# Exploring a minibinder for the ash1 SET domain

The target is the SET domain of ash1, a histone-lysine N-methyltransferase from Drosophila melanogaster. Its binding site combines a stretch of β-sheet with neighbouring loops.

Target sequence: PGVERFMTADKGWGVRTKLPIAKGTYILEYVGEVVTEKEFKQRMASIYLNDTHHYCLHLDGGLVIDGQRMGSDCRFVNHSCEPNCEMQKWSVNGLSRMVLFAKRAIEEGEELTYDYN

Starting 73-residue minibinder: MRIIVRIIVDASLFIKNERDRELFEQAAASFLYRLGEAIKEAIGDPNLPQYGEINRIGENEYRLILEVYEEEN

This is the structural model for those sequences.
């Protein structure tokens, strides 16, 4: 909602907001194929072998959200040790989802970040 | 420690199509996140983890759950 992908000066792609975002606002879901870690490793050794960037998010229970070939702009959100966003695991209709929320108010044009660790 | 808030919502007046449903679910997520932050502030421990659930339990009826908790071990 009102976010856009852009090319950063030094980190490749990033995501920034076109409008101010209030603290606590739902921003994006990290979307992708949910696969086992074993399956993802197999993909890394085959169909993703020549990819220079890898878009994935590890879940509990040995599962991974594989964002390489289908996903949302959330996969382009960069890391920061002092982030303005927070990624949380939630349940929506019985399915685990990884959801990005604004951790503080975010100004128009500001790049979105979260702590990958 | 575990604090659980459960809310039943009849969203029939807001949801007329699937786009409305998506917007409702996003707004519910924002509401639960902010509720969790308010609870942690009231407790005096802003770093407690929180967990949210959004469950459709009828055509336009939802059960929203927020948990704020201390992890054990």
């Amino acid at each position: 909602p009102g976010v856009e992908r852009f090319m950063t000066a030094d980190k490749g792609w990033g995501v920034r907001t076109k409008l101010p975002i209030a603290k606590g606002t739902y921003i994006l879901e990290y979307v992708g194929e949910v696969v086992t870690e074993k399956e993802f490793k197999q993909r890394m050794a085959s169909i993703y072998l020549n990819d220079t960037h890898h878009y994935c998010l590890h879940l509990d229970g040995g599962l991974v959200i594989d964002g390489q070939r289908m996903g949302s702009d959330c996969r382009f959100v960069n890391h920061s040790c002092e982030p303005n966003c927070e990624m949380q695991k939630w349940s929506v209709n019985g399915l685990s989802r990884m959801v990005l929320f604004a951790k503080r108010a975010i100004e128009e044009g500001e790049e979105l970040t979260y702590d990958y660790n | 420690m575990r604090i659980i808030v459960r809310i039943i919502v009849d969203a029939s007046l807001f949801i007329k199509n699937e786009r409305d449903r998506e917007l409702f679910e996003q707004a519910a997520a924002s509401f639960l996140y902010r509720l969790g932050e308010a609870i942690k502030e009231a407790i005096g421990d802003p770093n407690l983890p929180q967990y949210g659930e959004i469950n459709r339990i009828g055509e336009n009826e939802y059960r929203l759950i927020l948990e704020v908790y201390e992890e054990e071990n």

The binder's first helix faces the target's Lys23–Tyr26 loop, Trp90 and Phe101, while its second strand runs beside target residues Gln88–Asn93. All complexes here are computer models, so structures and binding outcomes alike are predicted rather than measured. Each design adds swaps to the current lead, the best design so far, which is initially the starting sequence.

## Design 1

What does A29Y/S30M/R34H do?

Predicted binding is far weaker, and the swaps are dropped. Binder Ala29 originally nestles against target Tyr26, Trp90 and Phe101, while Ser30 and Arg34 hydrogen-bond to the target loop. Tyrosine may crowd position 29, but no reliable model of the complex emerges to confirm this.

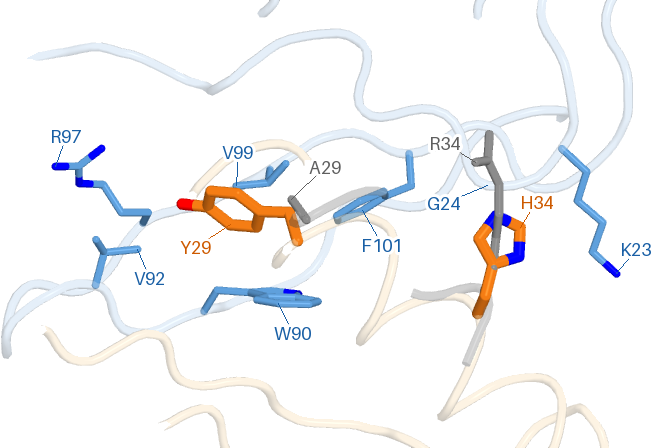
A29Y and R34H near target Lys23, Gly24, Trp90 and Phe101, with old side chains gray, new ones orange and target residues blue. The close-ups each come from a single predicted structure, whose polar contacts are dashed; a bond that most other predictions lack is treated as absent in the text.

## Design 2

How does Q26R/I54V fare?

It scores below the current lead, which stays. Binder Arg26 still rests on target Tyr26. Binder Val54 keeps the backbone hydrogen bonds to target Ser91 and Asn93 but loses isoleucine's packing against Trp90, suggesting that valine is too short.

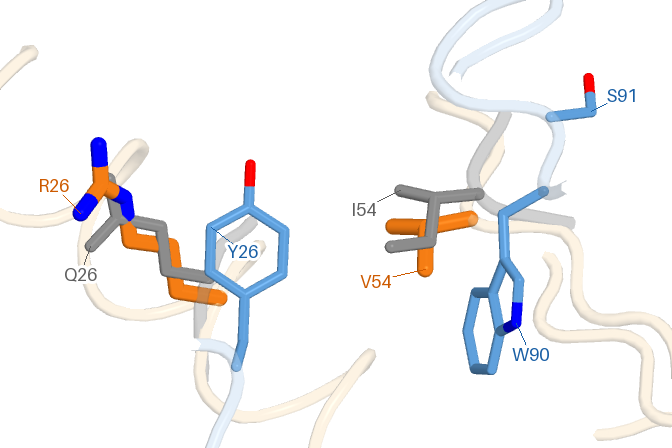
I54V and Q26R with target Tyr26, Trp90 and Ser91.

## Design 3

What follows from Q26K/Y33I?

The pair is predicted to weaken binding greatly and is discarded. In the current lead, Gln26 touches target Tyr26, and Tyr33 lies against target Gly24, Gln88 and Phe101 while hydrogen-bonding to Glu86. The variant cannot be placed reliably, leaving the cause open.

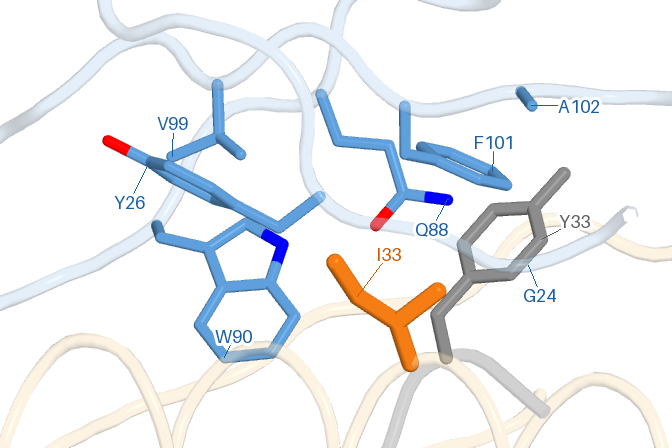
Y33I among target Gly24, Gln88, Trp90 and Phe101.

## Design 4

Where does R34V/G52P/E53S land?

It scores about level with the current lead and is not kept. Binder Val34 still touches target Gly24 but gives up arginine's hydrogen bonds to Lys23 and Thr25, and binder Ala29 and Tyr51 lose some packing. New contacts may compensate: binder Pro52 meets target Trp90, and binder Ser30 bonds to the backbone of target Gly24.

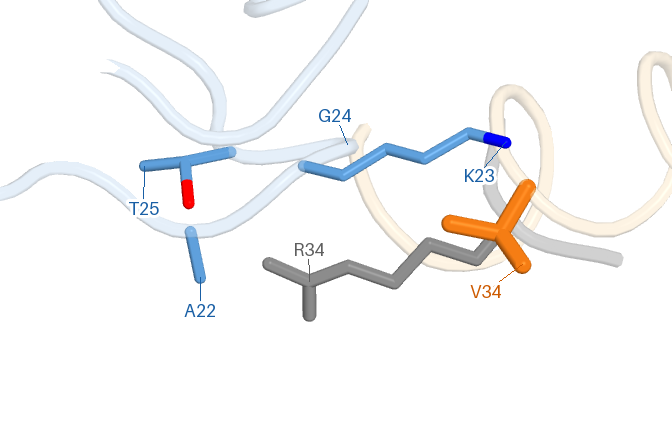
R34V beside target Ala22, Lys23, Gly24 and Thr25.

## Design 5

What is the effect of Y51P/N55D?

Predicted binding hardly changes, so the current lead stands. Binder Pro51 loses tyrosine's packing against target Trp90 and Ser91, while binder Asp55 gains a hydrogen bond to the backbone of target Asn93. The effects may cancel, or both may be small.

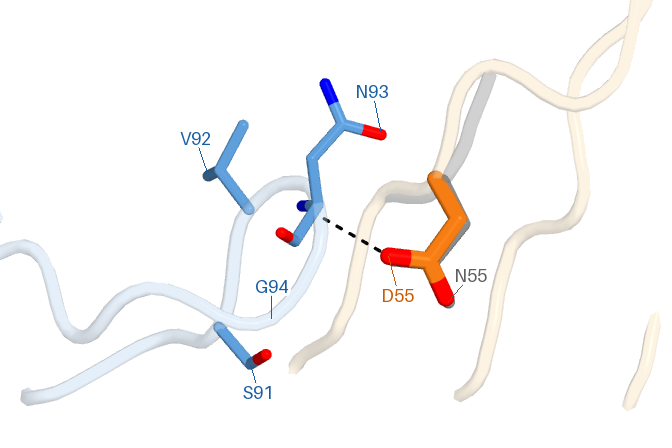
N55D near target Ser91, Val92, Asn93 and Gly94.

## Design 6

How does Q26A/Y33I/I54L compare?

Predicted binding is weaker, and the swaps are set aside. Binder Ala26 scarcely reaches target Tyr26, and Leu54 no longer packs against target Trp90. Binder Ile33 finds new aromatic neighbours but cannot hydrogen-bond to target Glu86, while Ala29 loses target Phe101. Any of these losses could contribute.

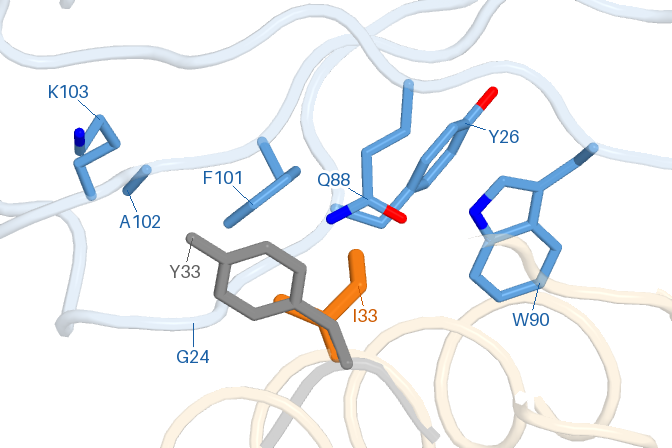
Y33I with target Gly24, Tyr26, Trp90 and Phe101.

## Design 7

What happens with A29S/Y33K/Y51W?

It scores below the current lead and is dropped. All three original binder residues touch target Trp90 or Phe101. Serine and lysine may suit that aromatic surface poorly, but the modelled arrangement is too uncertain to show their contacts.

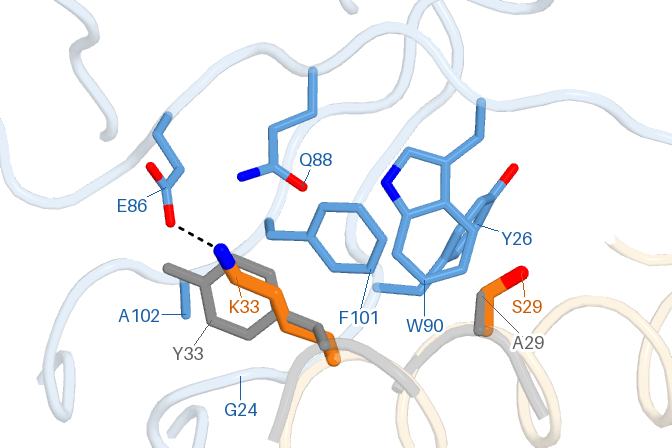
Y33K and A29S near target Tyr26, Glu86, Trp90 and Phe101.

## Design 8

What comes of L13P/Q26R?

Predicted binding is about the same, and neither swap is kept. Binder position 13 lies in a loop with no lasting target contact, and Arg26 touches target Tyr26 as glutamine does. Arginine's apparent neutrality points to I54V as the likelier cost in design 2.

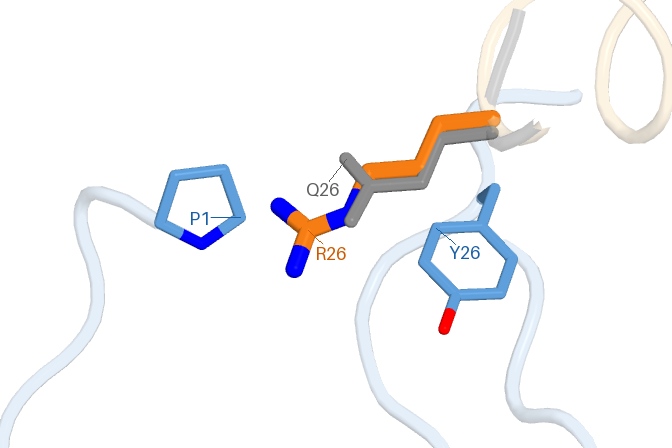
Q26R beside target Pro1 and Tyr26.

## Design 9

How does S30F/R34I affect the binder?

These swaps are predicted to weaken binding, so the current lead remains. Binder Phe30 and Ile34 lean on target Gly24 and Lys23, but the old hydrogen bonds to that loop vanish, as does helix packing against target Tyr26. A new salt bridge from binder Glu37 to target Lys23 apparently cannot compensate.

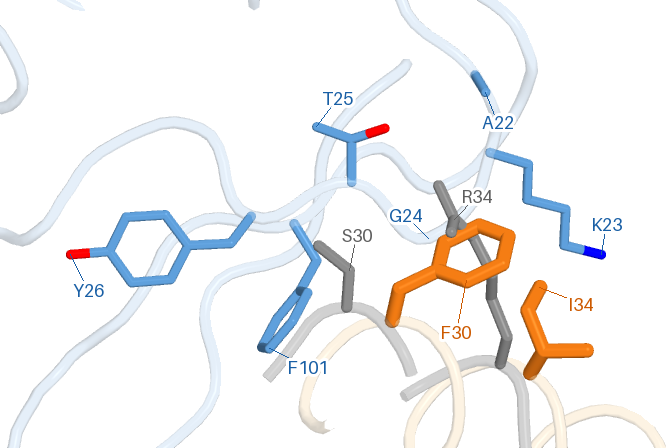
R34I and S30F along target Ala22–Tyr26, with Phe101.

## Design 10

What does S30T/Y51A bring?

It roughly ties with the current lead and is not adopted. Binder Thr30 preserves serine's hydrogen bond to the backbone of target Tyr26 and, with an extra methyl group, adds packing against Thr25. Binder Ala51 loses tyrosine's packing against target Trp90 and Ser91, possibly offsetting a gain.

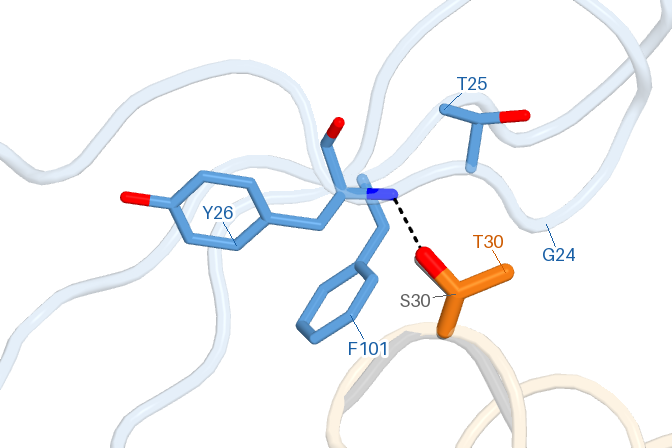
S30T with target Gly24, Thr25, Tyr26 and Phe101.

## Design 11

How does S30H/G52V turn out?

It scores far below the current lead and is discarded. Binder Ser30 and Gly52 are small residues that hydrogen-bond to the target backbone at Tyr26 and Ser91, respectively. Histidine or valine might obstruct that close approach, although no dependable bound structure is available to check.

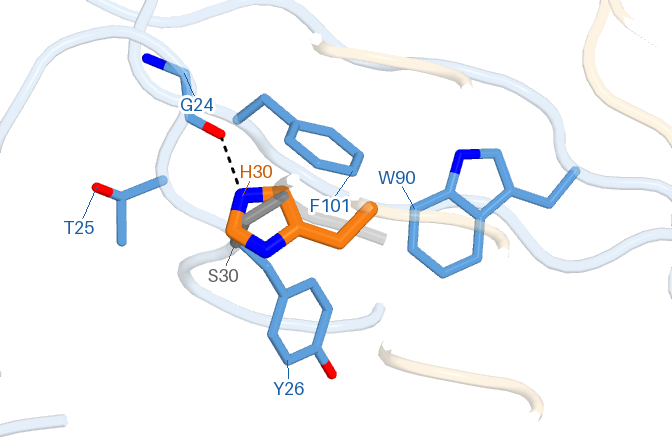
S30H near target Thr25, Tyr26, Trp90 and Phe101.

## Design 12

What results from Q26I/I54V?

Predicted binding is weaker, leaving the current lead in place. Binder Ile26 maintains contact with target Tyr26, but Val54 again loses target Trp90 despite intact backbone bonds. The repetition suggests that strand pairing needs the support of isoleucine's side chain here.

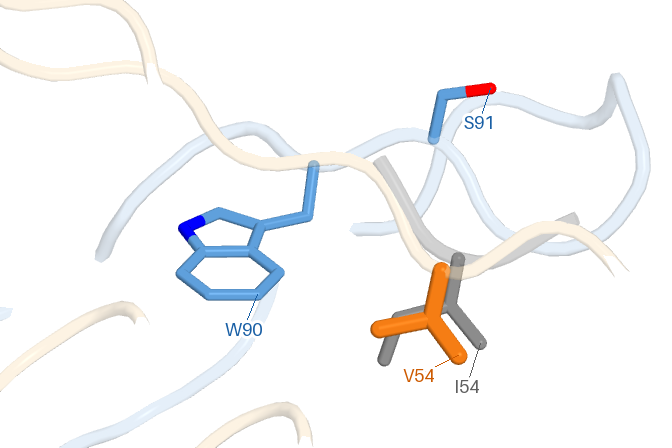
I54V beside target Trp90 and Ser91.

## Design 13

Where does Q26E/Q50S/E53S stand?

It scores much like the current lead, which stays. Binder Glu26 still meets target Tyr26, while Ser50 and Ser53 only graze target Gln88 and Ser91, respectively. The packing of their longer predecessors therefore seems to contribute little.

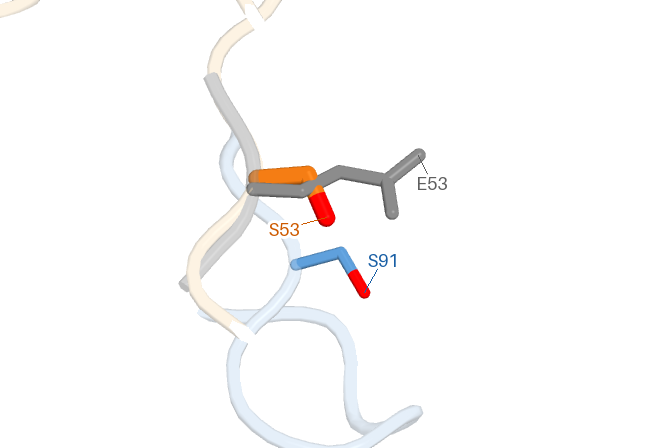
E53S next to target Ser91.

## Design 14

What happens with L32I/Y33N/E53A?

Predicted binding is stronger, and this becomes the current lead. Binder Asn33 trades tyrosine's hydrogen bond to target Glu86 for bonds to Gln88 and the Gly24 backbone, still touching Phe101. Binder Ile32 and Ala53 retain contact with target Trp90 and Ser91. Elsewhere, binder Asn55 gains a bond to target Asn93, and Tyr51 loses its packing against target Trp90. Asparagine's compact amide, both donor and acceptor, plausibly suits these polar partners, but no swap is isolated.

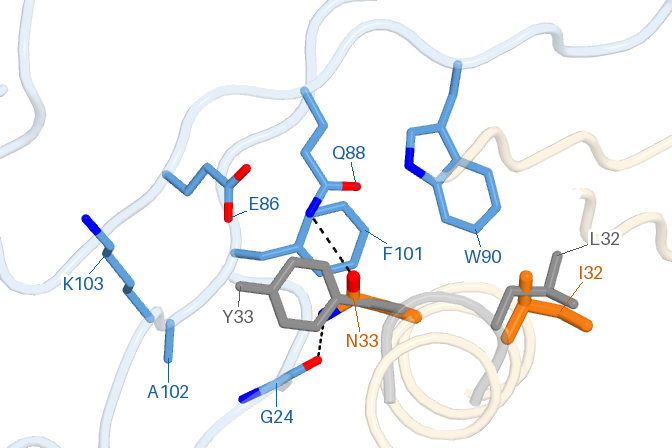
Y33N and L32I among target Gly24, Gln88, Trp90 and Phe101.

## Design 15

How does P49K/N55D fare?

It scores above the current lead and replaces it. Neither proline nor lysine at binder position 49 makes a steady target contact, and binder Asp55 bonds to the backbone of target Asn93 just as Asn55 does. The contacts do not explain the gain.

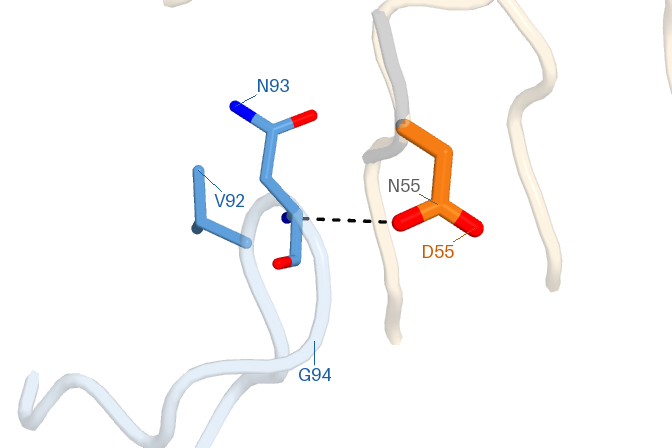
N55D beside target Val92, Asn93 and Gly94.

## Design 16

What does S30T/Y51H do?

The pair is predicted to strengthen binding and is carried forward. Binder Thr30 keeps its bond to target Tyr26 and adds packing against Thr25. Where binder Tyr51 only brushes the strand, His51 rests on target Trp90 and hydrogen-bonds to Ser91. A close approach between the like charges of binder Glu37 and target Glu86 also disappears. The tie in design 10 hints that histidine matters, though the surrounding sequence differs.

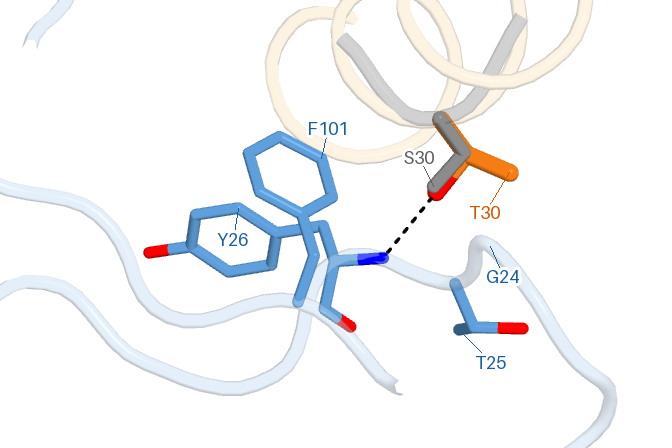
S30T near target Gly24, Thr25, Tyr26 and Phe101.

## Design 17

How does Q26L/H51D/R56Q compare?

Predicted binding is far weaker, so the current lead stands. Binder Leu26 and Gln56 preserve the contacts with target Tyr26 and Asn93. Binder Asp51, however, loses histidine's hold on target Trp90 and Ser91, and binder Glu37 again approaches target Glu86. These changes are plausible causes, though the other swaps may contribute.

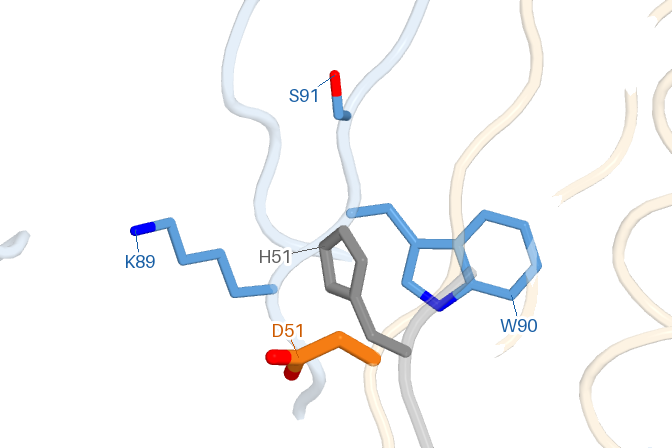
H51D with target Lys89, Trp90 and Ser91.

## Design 18

What follows from L13P/N33Y/A53S?

It scores below the current lead and is dropped. Binder Tyr33 regains its bond to target Glu86 but forfeits those to Gly24 and Gln88, and binder Glu37 is again near target Glu86. Binder Pro13 makes no steady contact, and Ser53 still touches target Ser91. Both appear in earlier neutral designs, making N33Y the likeliest cause.

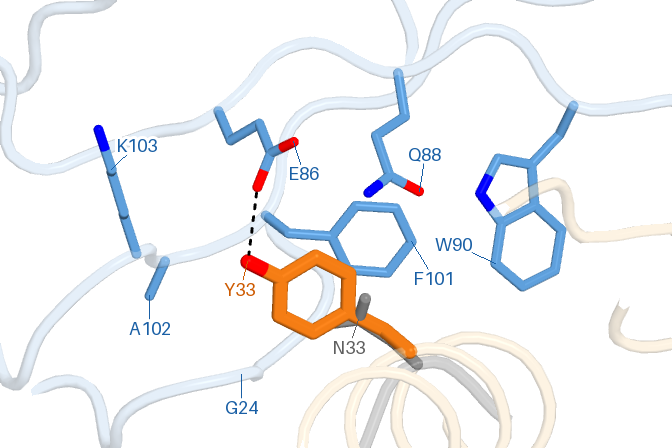
N33Y among target Gly24, Glu86, Gln88 and Phe101.

## What does this target want from a binder?

The overall best is design 16, which carries S30T/L32I/Y33N/P49K/Y51H/E53A/N55D and has far stronger predicted binding than the start.

Final sequence: MRIIVRIIVDASLFIKNERDRELFEQAAATFINRLGEAIKEAIGDPNLKQHGAIDRIGENEYRLILEVYEEEN

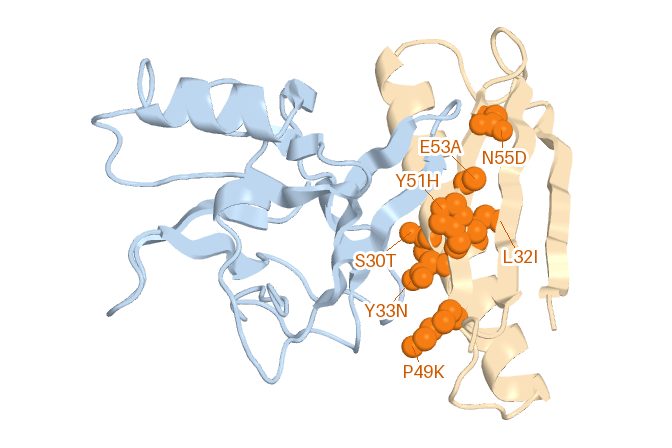
The final complex, with the target pale blue, the binder pale orange and side chains that differ from the start as orange spheres.

On the binder's helix, the predictions favor compact nonpolar residues against the target's aromatic patch: Ala29 meets target Tyr26, Trp90 and Phe101, and Ile32 meets target Trp90. Facing the target's Lys23–Tyr26 loop, they favor hydrogen-bonding side chains, with a small hydroxyl at binder position 30 and a short amide at 33. Binder Arg34 adds further bonds, though valine is tolerated in one combination.

On the binder's strand, they favor backbone bonds from positions 52, 54 and 56 to target Ser91 and Asn93, supported by binder Ile54 and His51 against target Trp90. Binder Asp55 also bonds to target Asn93, while binder positions 26, 50 and 53 appear more permissive.

The predictions argue against valine or leucine at binder position 54, bulky rings at 29 or 30, and aspartate at 51. Keeping acidic side chains away from target Glu86 may also help. Each of these preferences is inferred from swaps made in combination.